User: My target is bacterial D-aminoacyl-tRNA deacylase: MKAVIQRVSSARLEAEGKLVSEIGKGLVVYFGVGKGDTEKQAQYFAKKIPALRIFEDENGKTNRSIADVGGEVLFVSQFTLYGNASHGNRPDFLEAETPARAEELYCYTAELLQAAVPLKRGVFGADMKITQVNEGPFTLILEKKNEE

My starting design is a 93-residue minibinder: GELRARVTPTAVLPDGEQELEVTVYEDDDPDSPDAKTVTITIDKAGSKTPEARAVAIDLGDGLAVVLFRITAPDPDADPGEIEARATRVDRVN

Modelled complex:
């Protein structure tokens, strides 16, 4: 299971030419489900993301959580995080989970996150246009592998 | 005990919004005083794509997350179906 987490001052998500979700200060989380992932990995991400101390305090140090700053999460399904282009210029996605199971774990993780932090969602499987203003910038990559 | 989910109704209409009651319970007793029920709204109008949904239910000492798959209705033959399972997530320390 993988996430790319970007600190933003704002973000907007459109699908089919319509505004679906919008956040102010917070995080855009691009979330991918890998083969063999379970609810166990989802629980790790749902616990970890709200607890991250990646917002600046008065001294410019990353000591504040998203709750400390009153922030929101924009939670976006992104299977292409499992893209592999190491063997050519066309990526494969062999390590990504099936769409059906990935949607299950995306929804599962979103419900857990929503219980801990204000959450807005993308549209699973849709073409999405995302506009965001990265703050910092600050980008973090999280991965939790299946333990067999 | 093992946490279970009941979804009522179990059939998805081909059009319009419908409400589902989601009950989580233990010991094969959905009518227990300890059972928890929430209502969700779904809309499958014109959709031919199966989808997953999840709902978190507060148990007091943790969460029950009910994960359910909704099959696409077949407008020529059958309504969509709902399959559901529940997992307990303990509160973080």

How does it sit?

Advisor: All structures and binding outcomes here are computed, not measured. The binder lays three strands across the target's helices. On strand 4, Ala52 meets target Glu103 and Glu104, Ala54 meets target Cys107 and Glu111, and the Ala56 backbone hydrogen-bonds to that same Glu111. On strand 5, Val65 covers target Tyr108 and Leu112, while Leu67 touches target Glu104 and Arg69 forms a salt bridge with it. On strand 6, Arg85, Thr87, Val89 and Val92 reach target Glu39, Tyr108, Gln43 and Lys47, respectively.

User: For trial 1, would ordering D43E with G62A give me a better binder?

Advisor: Yes, a far better one is predicted, and it becomes the current lead. Neither loop position holds a steady target contact before or after. Binder Ala56 now rests against target Glu111, and binder Val92 leaves target Lys47, but this hardly explains the gain.

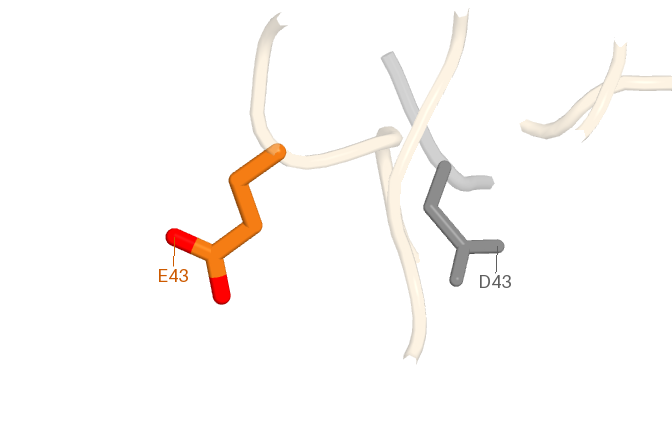
D43E, with the old binder laid onto the new pose, the old side chain gray and the new orange; target residues, otherwise blue, are too distant to draw. Here and below, any dashes link polar atoms that lie close in one sampled model; the text goes by what most predictions agree on, which may be fewer bonds.

User: In trial 2, might R53V, A54E and R69L be expected to weaken binding?

Advisor: Yes, much poorer binding is expected, with no reliable pose. In the current lead, binder Arg69 pairs with target Glu104 and hydrogen-bonds to the backbone of target Ala100. A leucine side chain can do neither, and binder Glu54 adds negative charge near an acidic helix. Either could be responsible.

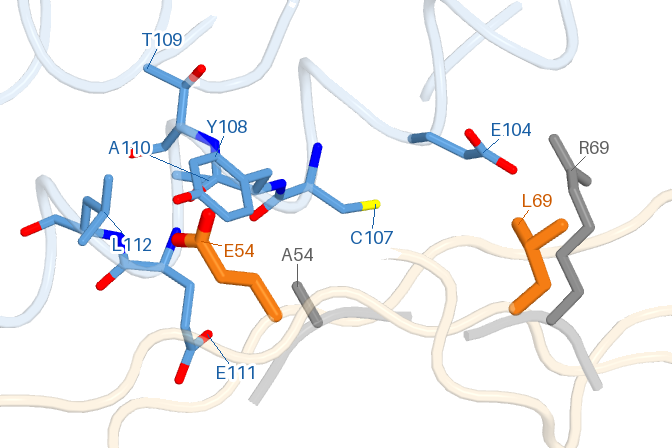
R69L and A54E laid onto the earlier pose, with target Glu104, Cys107 and Glu111.

User: Is trial 3, V65D with R69H, predicted to bind more strongly?

Advisor: No, it appears to bind far more weakly and cannot be placed confidently. Aspartate probably suits target Tyr108 and Leu112 poorly compared with the binder's nonpolar Val65. Histidine, shorter and mostly neutral, is unlikely to preserve the binder's Arg69 salt bridge.

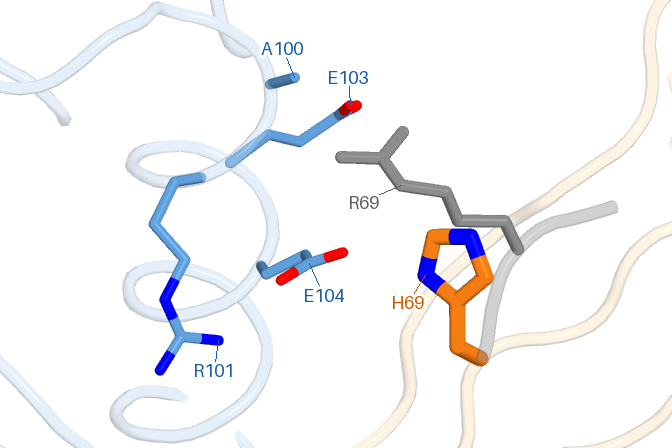
R69H laid onto the earlier pose, with target Ala100, Arg101, Glu103 and Glu104.

User: Is trial 4, E51R with L63F, a stronger binder?

Advisor: No, it is predicted to bind about as well, so the current lead stays. Binder Glu51 only grazes target Glu103, whereas arginine forms a salt bridge with it and a hydrogen bond to the backbone of target Phe124. Binder Phe63 sits more fully against target Ala115, while binder Ala56 loses its packing with target Glu111. Added contacts need not improve a design.

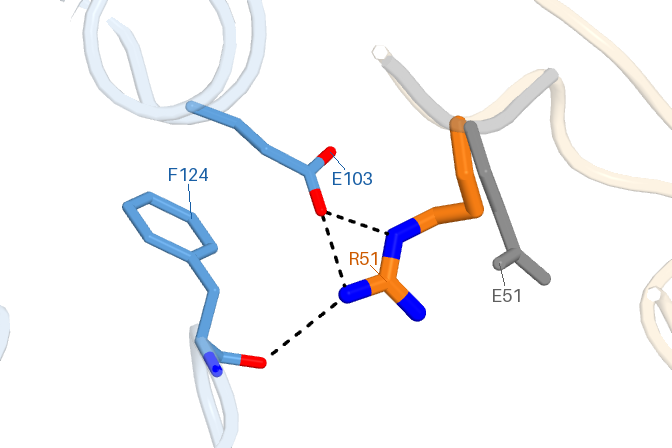
E51R with target Glu103 and Phe124.

User: For trial 5, imagine the current lead with only E51R, A52T and R53Y added. How would its affinity compare?

Advisor: Predicted affinity is much lower. Binder Thr52 hydrogen-bonds to target Glu103 and reaches target Cys107, but its two new neighbours hold no steady contact, and binder Arg69 loses target Ala100. The branched threonine may disturb how strand 4 sits, though its effect is not isolated.

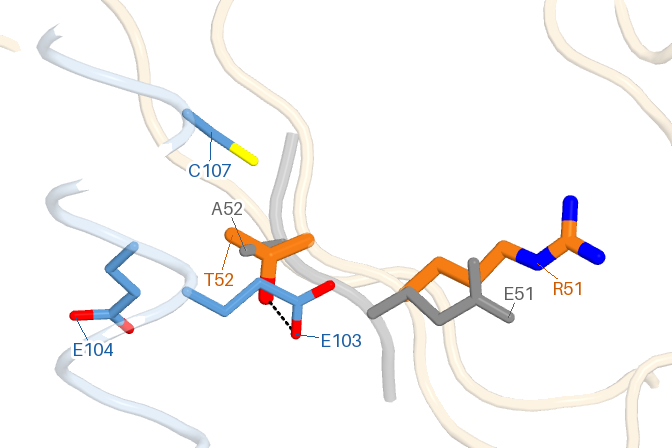
A52T and E51R with target Glu103, Glu104 and Cys107.

User: Would ordering trial 6, with A54M, V55R and A56R, improve on what I have?

Advisor: No, it is predicted to be far worse, with no dependable pose. Binder Ala54 and Ala56 lie against target Cys107 and Glu111. Long side chains may push strand 4 away and break its backbone hydrogen bond, even though arginine complements the target's charge.

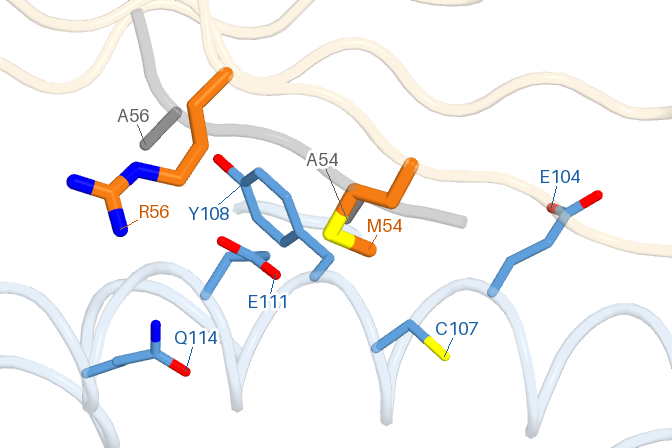
A54M and A56R with target Cys107, Tyr108, Glu111 and Gln114.

User: Might trial 7, with E51N, A52L and R69L, bind more poorly?

Advisor: Yes, far poorer binding is expected, and its placement is uncertain. Leucine may be too bulky where binder Ala52 meets target Glu103 and Glu104, and the binder again gives up the charge of Arg69.

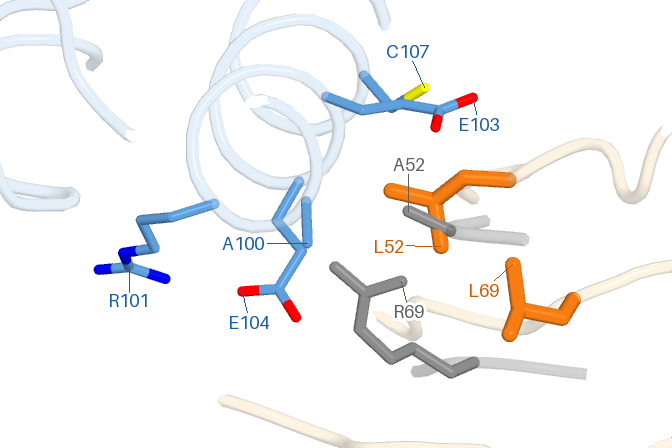
A52L and R69L with target Ala100, Glu103 and Glu104.

User: Is trial 8, with T8I, G46K and D78K, predicted to bind more strongly?

Advisor: Yes, it appears to, and it becomes the current lead. Binder position 8 is on strand 1 and the others are in loops, all without steady target contact before or after. Binder Ala56 loses its packing with target Glu111, so the contacts do not explain the improvement.

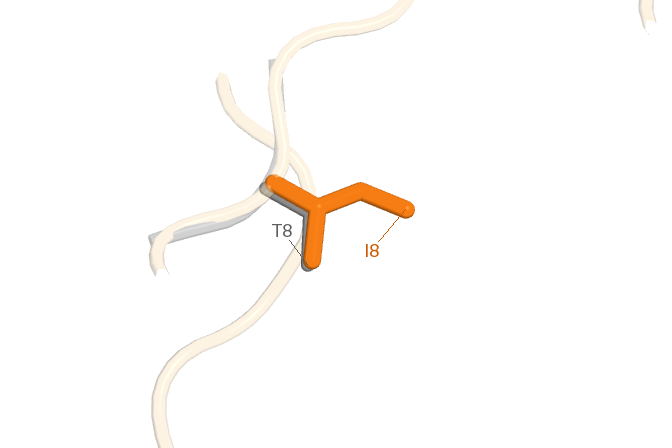
T8I, with no target residue near enough to draw.

User: Is trial 9, E51Y with E83V, a stronger binder?

Advisor: No, it is modelled as weaker. Binder Tyr51 only brushes target Glu103, like the glutamate it replaces, and binder position 83 on strand 6 has no lasting contact either way. The cause is unclear.

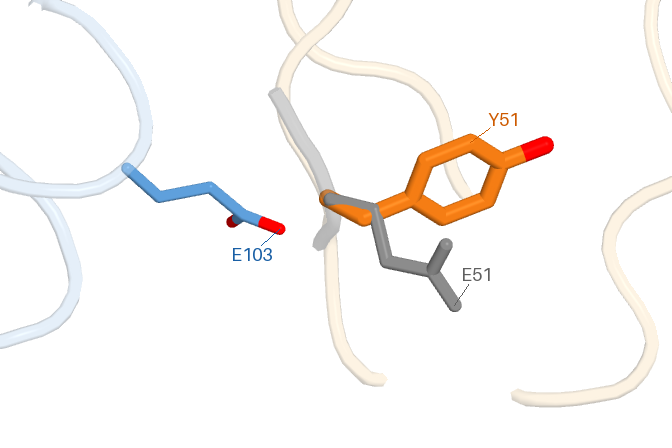
E51Y with target Glu103.

User: For trial 10, imagine adding only V55F and V89E. How would affinity compare?

Advisor: Computed affinity is much lower than the current lead's. Binder position 55 still just skims target Glu111. Binder Glu89 keeps valine's contacts with target Gln43 and Leu112 and adds a salt bridge to target Lys47. Holding a charge against leucine may cost more than that bridge returns, although the phenylalanine could contribute.

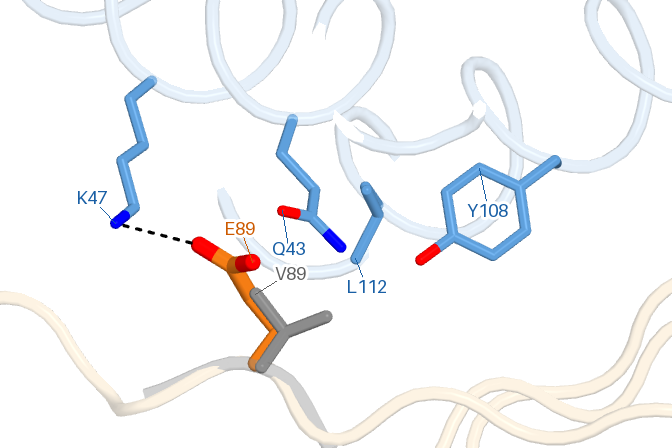
V89E with target Gln43, Lys47, Tyr108 and Leu112.

User: Would ordering trial 11, with A54N, L63K and L67I, give me a better binder?

Advisor: No, the prediction is far worse, without a trustworthy pose. Asparagine is larger and more polar than binder Ala54, which fits against target Cys107 and Glu111. Lysine brings charge near target Leu112 and Ala115, and isoleucine reshapes the side chain facing target Glu104. Any of these might spoil the fit.

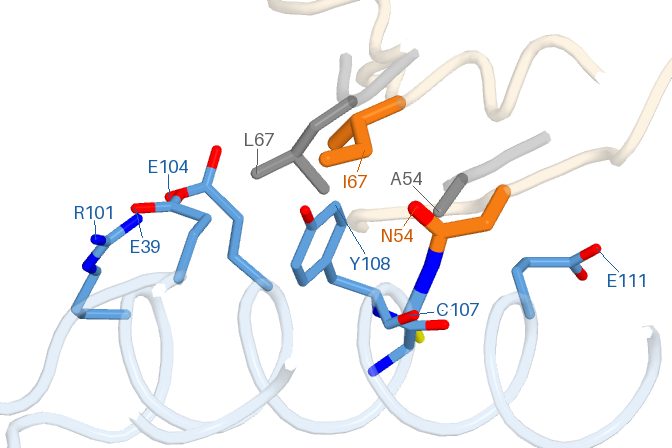
A54N and L67I with target Glu104, Cys107, Tyr108 and Glu111.

User: Might trial 12, with E51G, A52L and R85I, bind more poorly?

Advisor: Yes, much poorer binding is expected, and no convincing pose emerges. Leucine again may crowd binder position 52. Isoleucine also cannot make the salt bridges that binder Arg85 has with target Glu39 and Glu104 in the current lead.

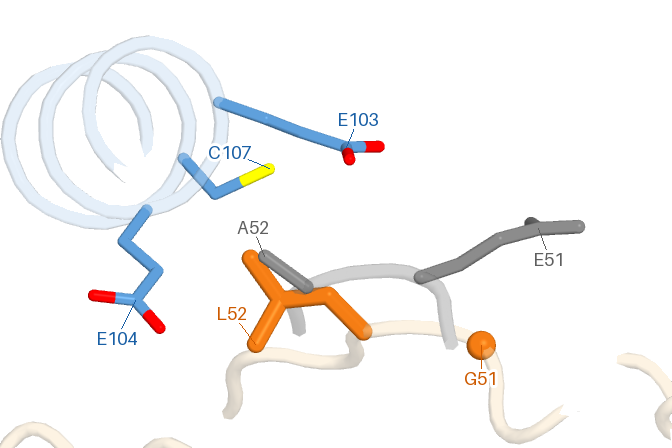
A52L and E51G with target Glu103, Glu104 and Cys107.

User: Is trial 13, with E2K, R53G and V89I, predicted to bind more strongly?

Advisor: No, it appears comparable, so the current lead stays. Binder loop position 2 remains out of contact, and position 53 still grazes target Cys107. The pose shifts: binder Ile89 lacks valine's contacts with target Gln43 and Leu112, while binder Arg88 gains a salt bridge to target Glu39. Gains and losses may cancel.

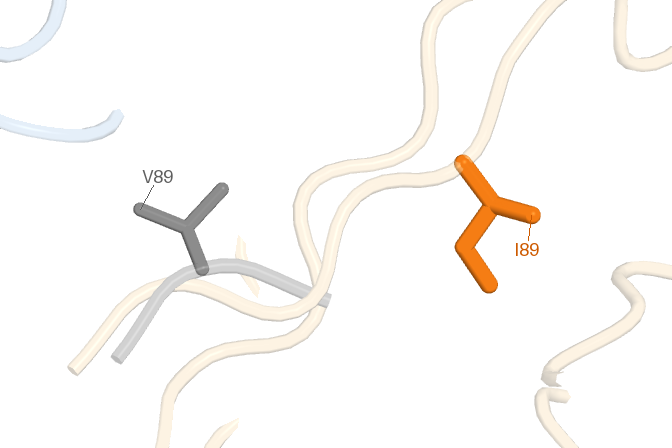
V89I, with the old binder laid onto the new pose and no target residue near enough to draw.

User: Is trial 14, with E21T, V38S and A86P, a stronger binder?

Advisor: Yes, it is predicted to be stronger and becomes the current lead. These positions, on strands 2, 3 and 6, have no steady target contact before or after, yet the pose shifts. Binder Arg88 pairs with target Glu39 and binder Ala56 settles against target Glu111, while hydrogen bonds to target Ala100 and Glu103 disappear. Proline may reshape strand 6, but trial 13 shows similar contact changes without a gain, so the cause remains uncertain.

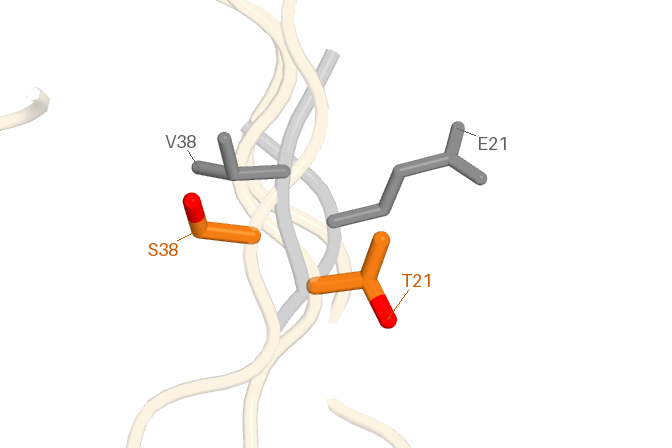
E21T and V38S, with no target residue near enough to draw.

User: For trial 15, imagine adding only L63F and L67R. How would affinity compare?

Advisor: Predicted affinity is much lower, and the pose is unresolved. Binder Leu67 lies against target Glu104 and Tyr108, where a long, charged arginine may not fit. L63F is tolerated alongside E51R in trial 4, making L67R the likelier cause.

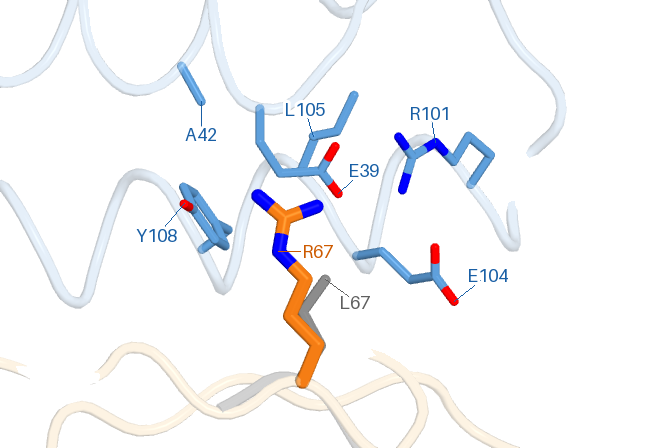
L67R laid onto the earlier pose, with target Glu39, Glu104, Leu105 and Tyr108.

User: Which design is best overall?

Advisor: The trial 14 design, predicted to bind far better than the start, with a confidently modelled interface. It carries T8I, E21T, V38S, D43E, G46K, G62A, D78K and A86P: GELRARVIPTAVLPDGEQELTVTVYEDDDPDSPDAKTSTITIEKAKSKTPEARAVAIDLGDALAVVLFRITAPDPDAKPGEIEARPTRVDRVN

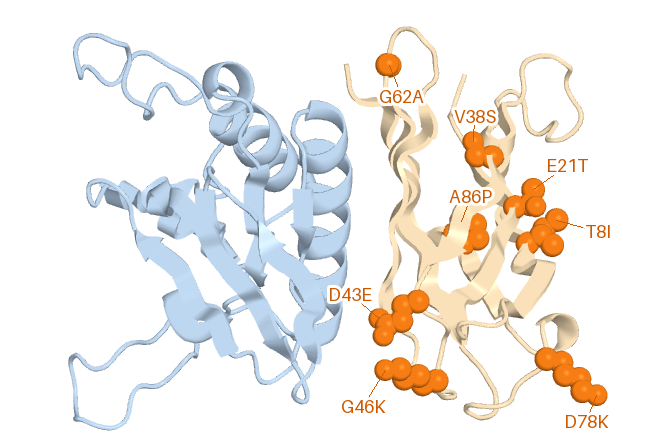
The final complex, with the target pale blue, the binder pale orange and side chains that differ from the start as orange spheres.

User: What does this target want from a binder?

Advisor: The predictions favor small binder residues, Ala52, Ala54 and Ala56, along the target helix from Glu103 to Glu111. They favor nonpolar Val65 and Leu67 around target Tyr108, and positive Arg69 opposite target Glu104. In the final pose, binder Arg88 pairs with target Glu39, binder Asp90 hydrogen-bonds to target Tyr108, and binder Val92 covers target Gln43 and Leu112.

They disfavor variants that enlarge those alanines, replace Arg69, or put charge at binder positions 65, 67 or 89, though substitutions always come in groups, so individual effects are inferred. Every retained substitution lies at a position without steady target contact, so the predictions favor preserving the binding face and varying the residues away from it.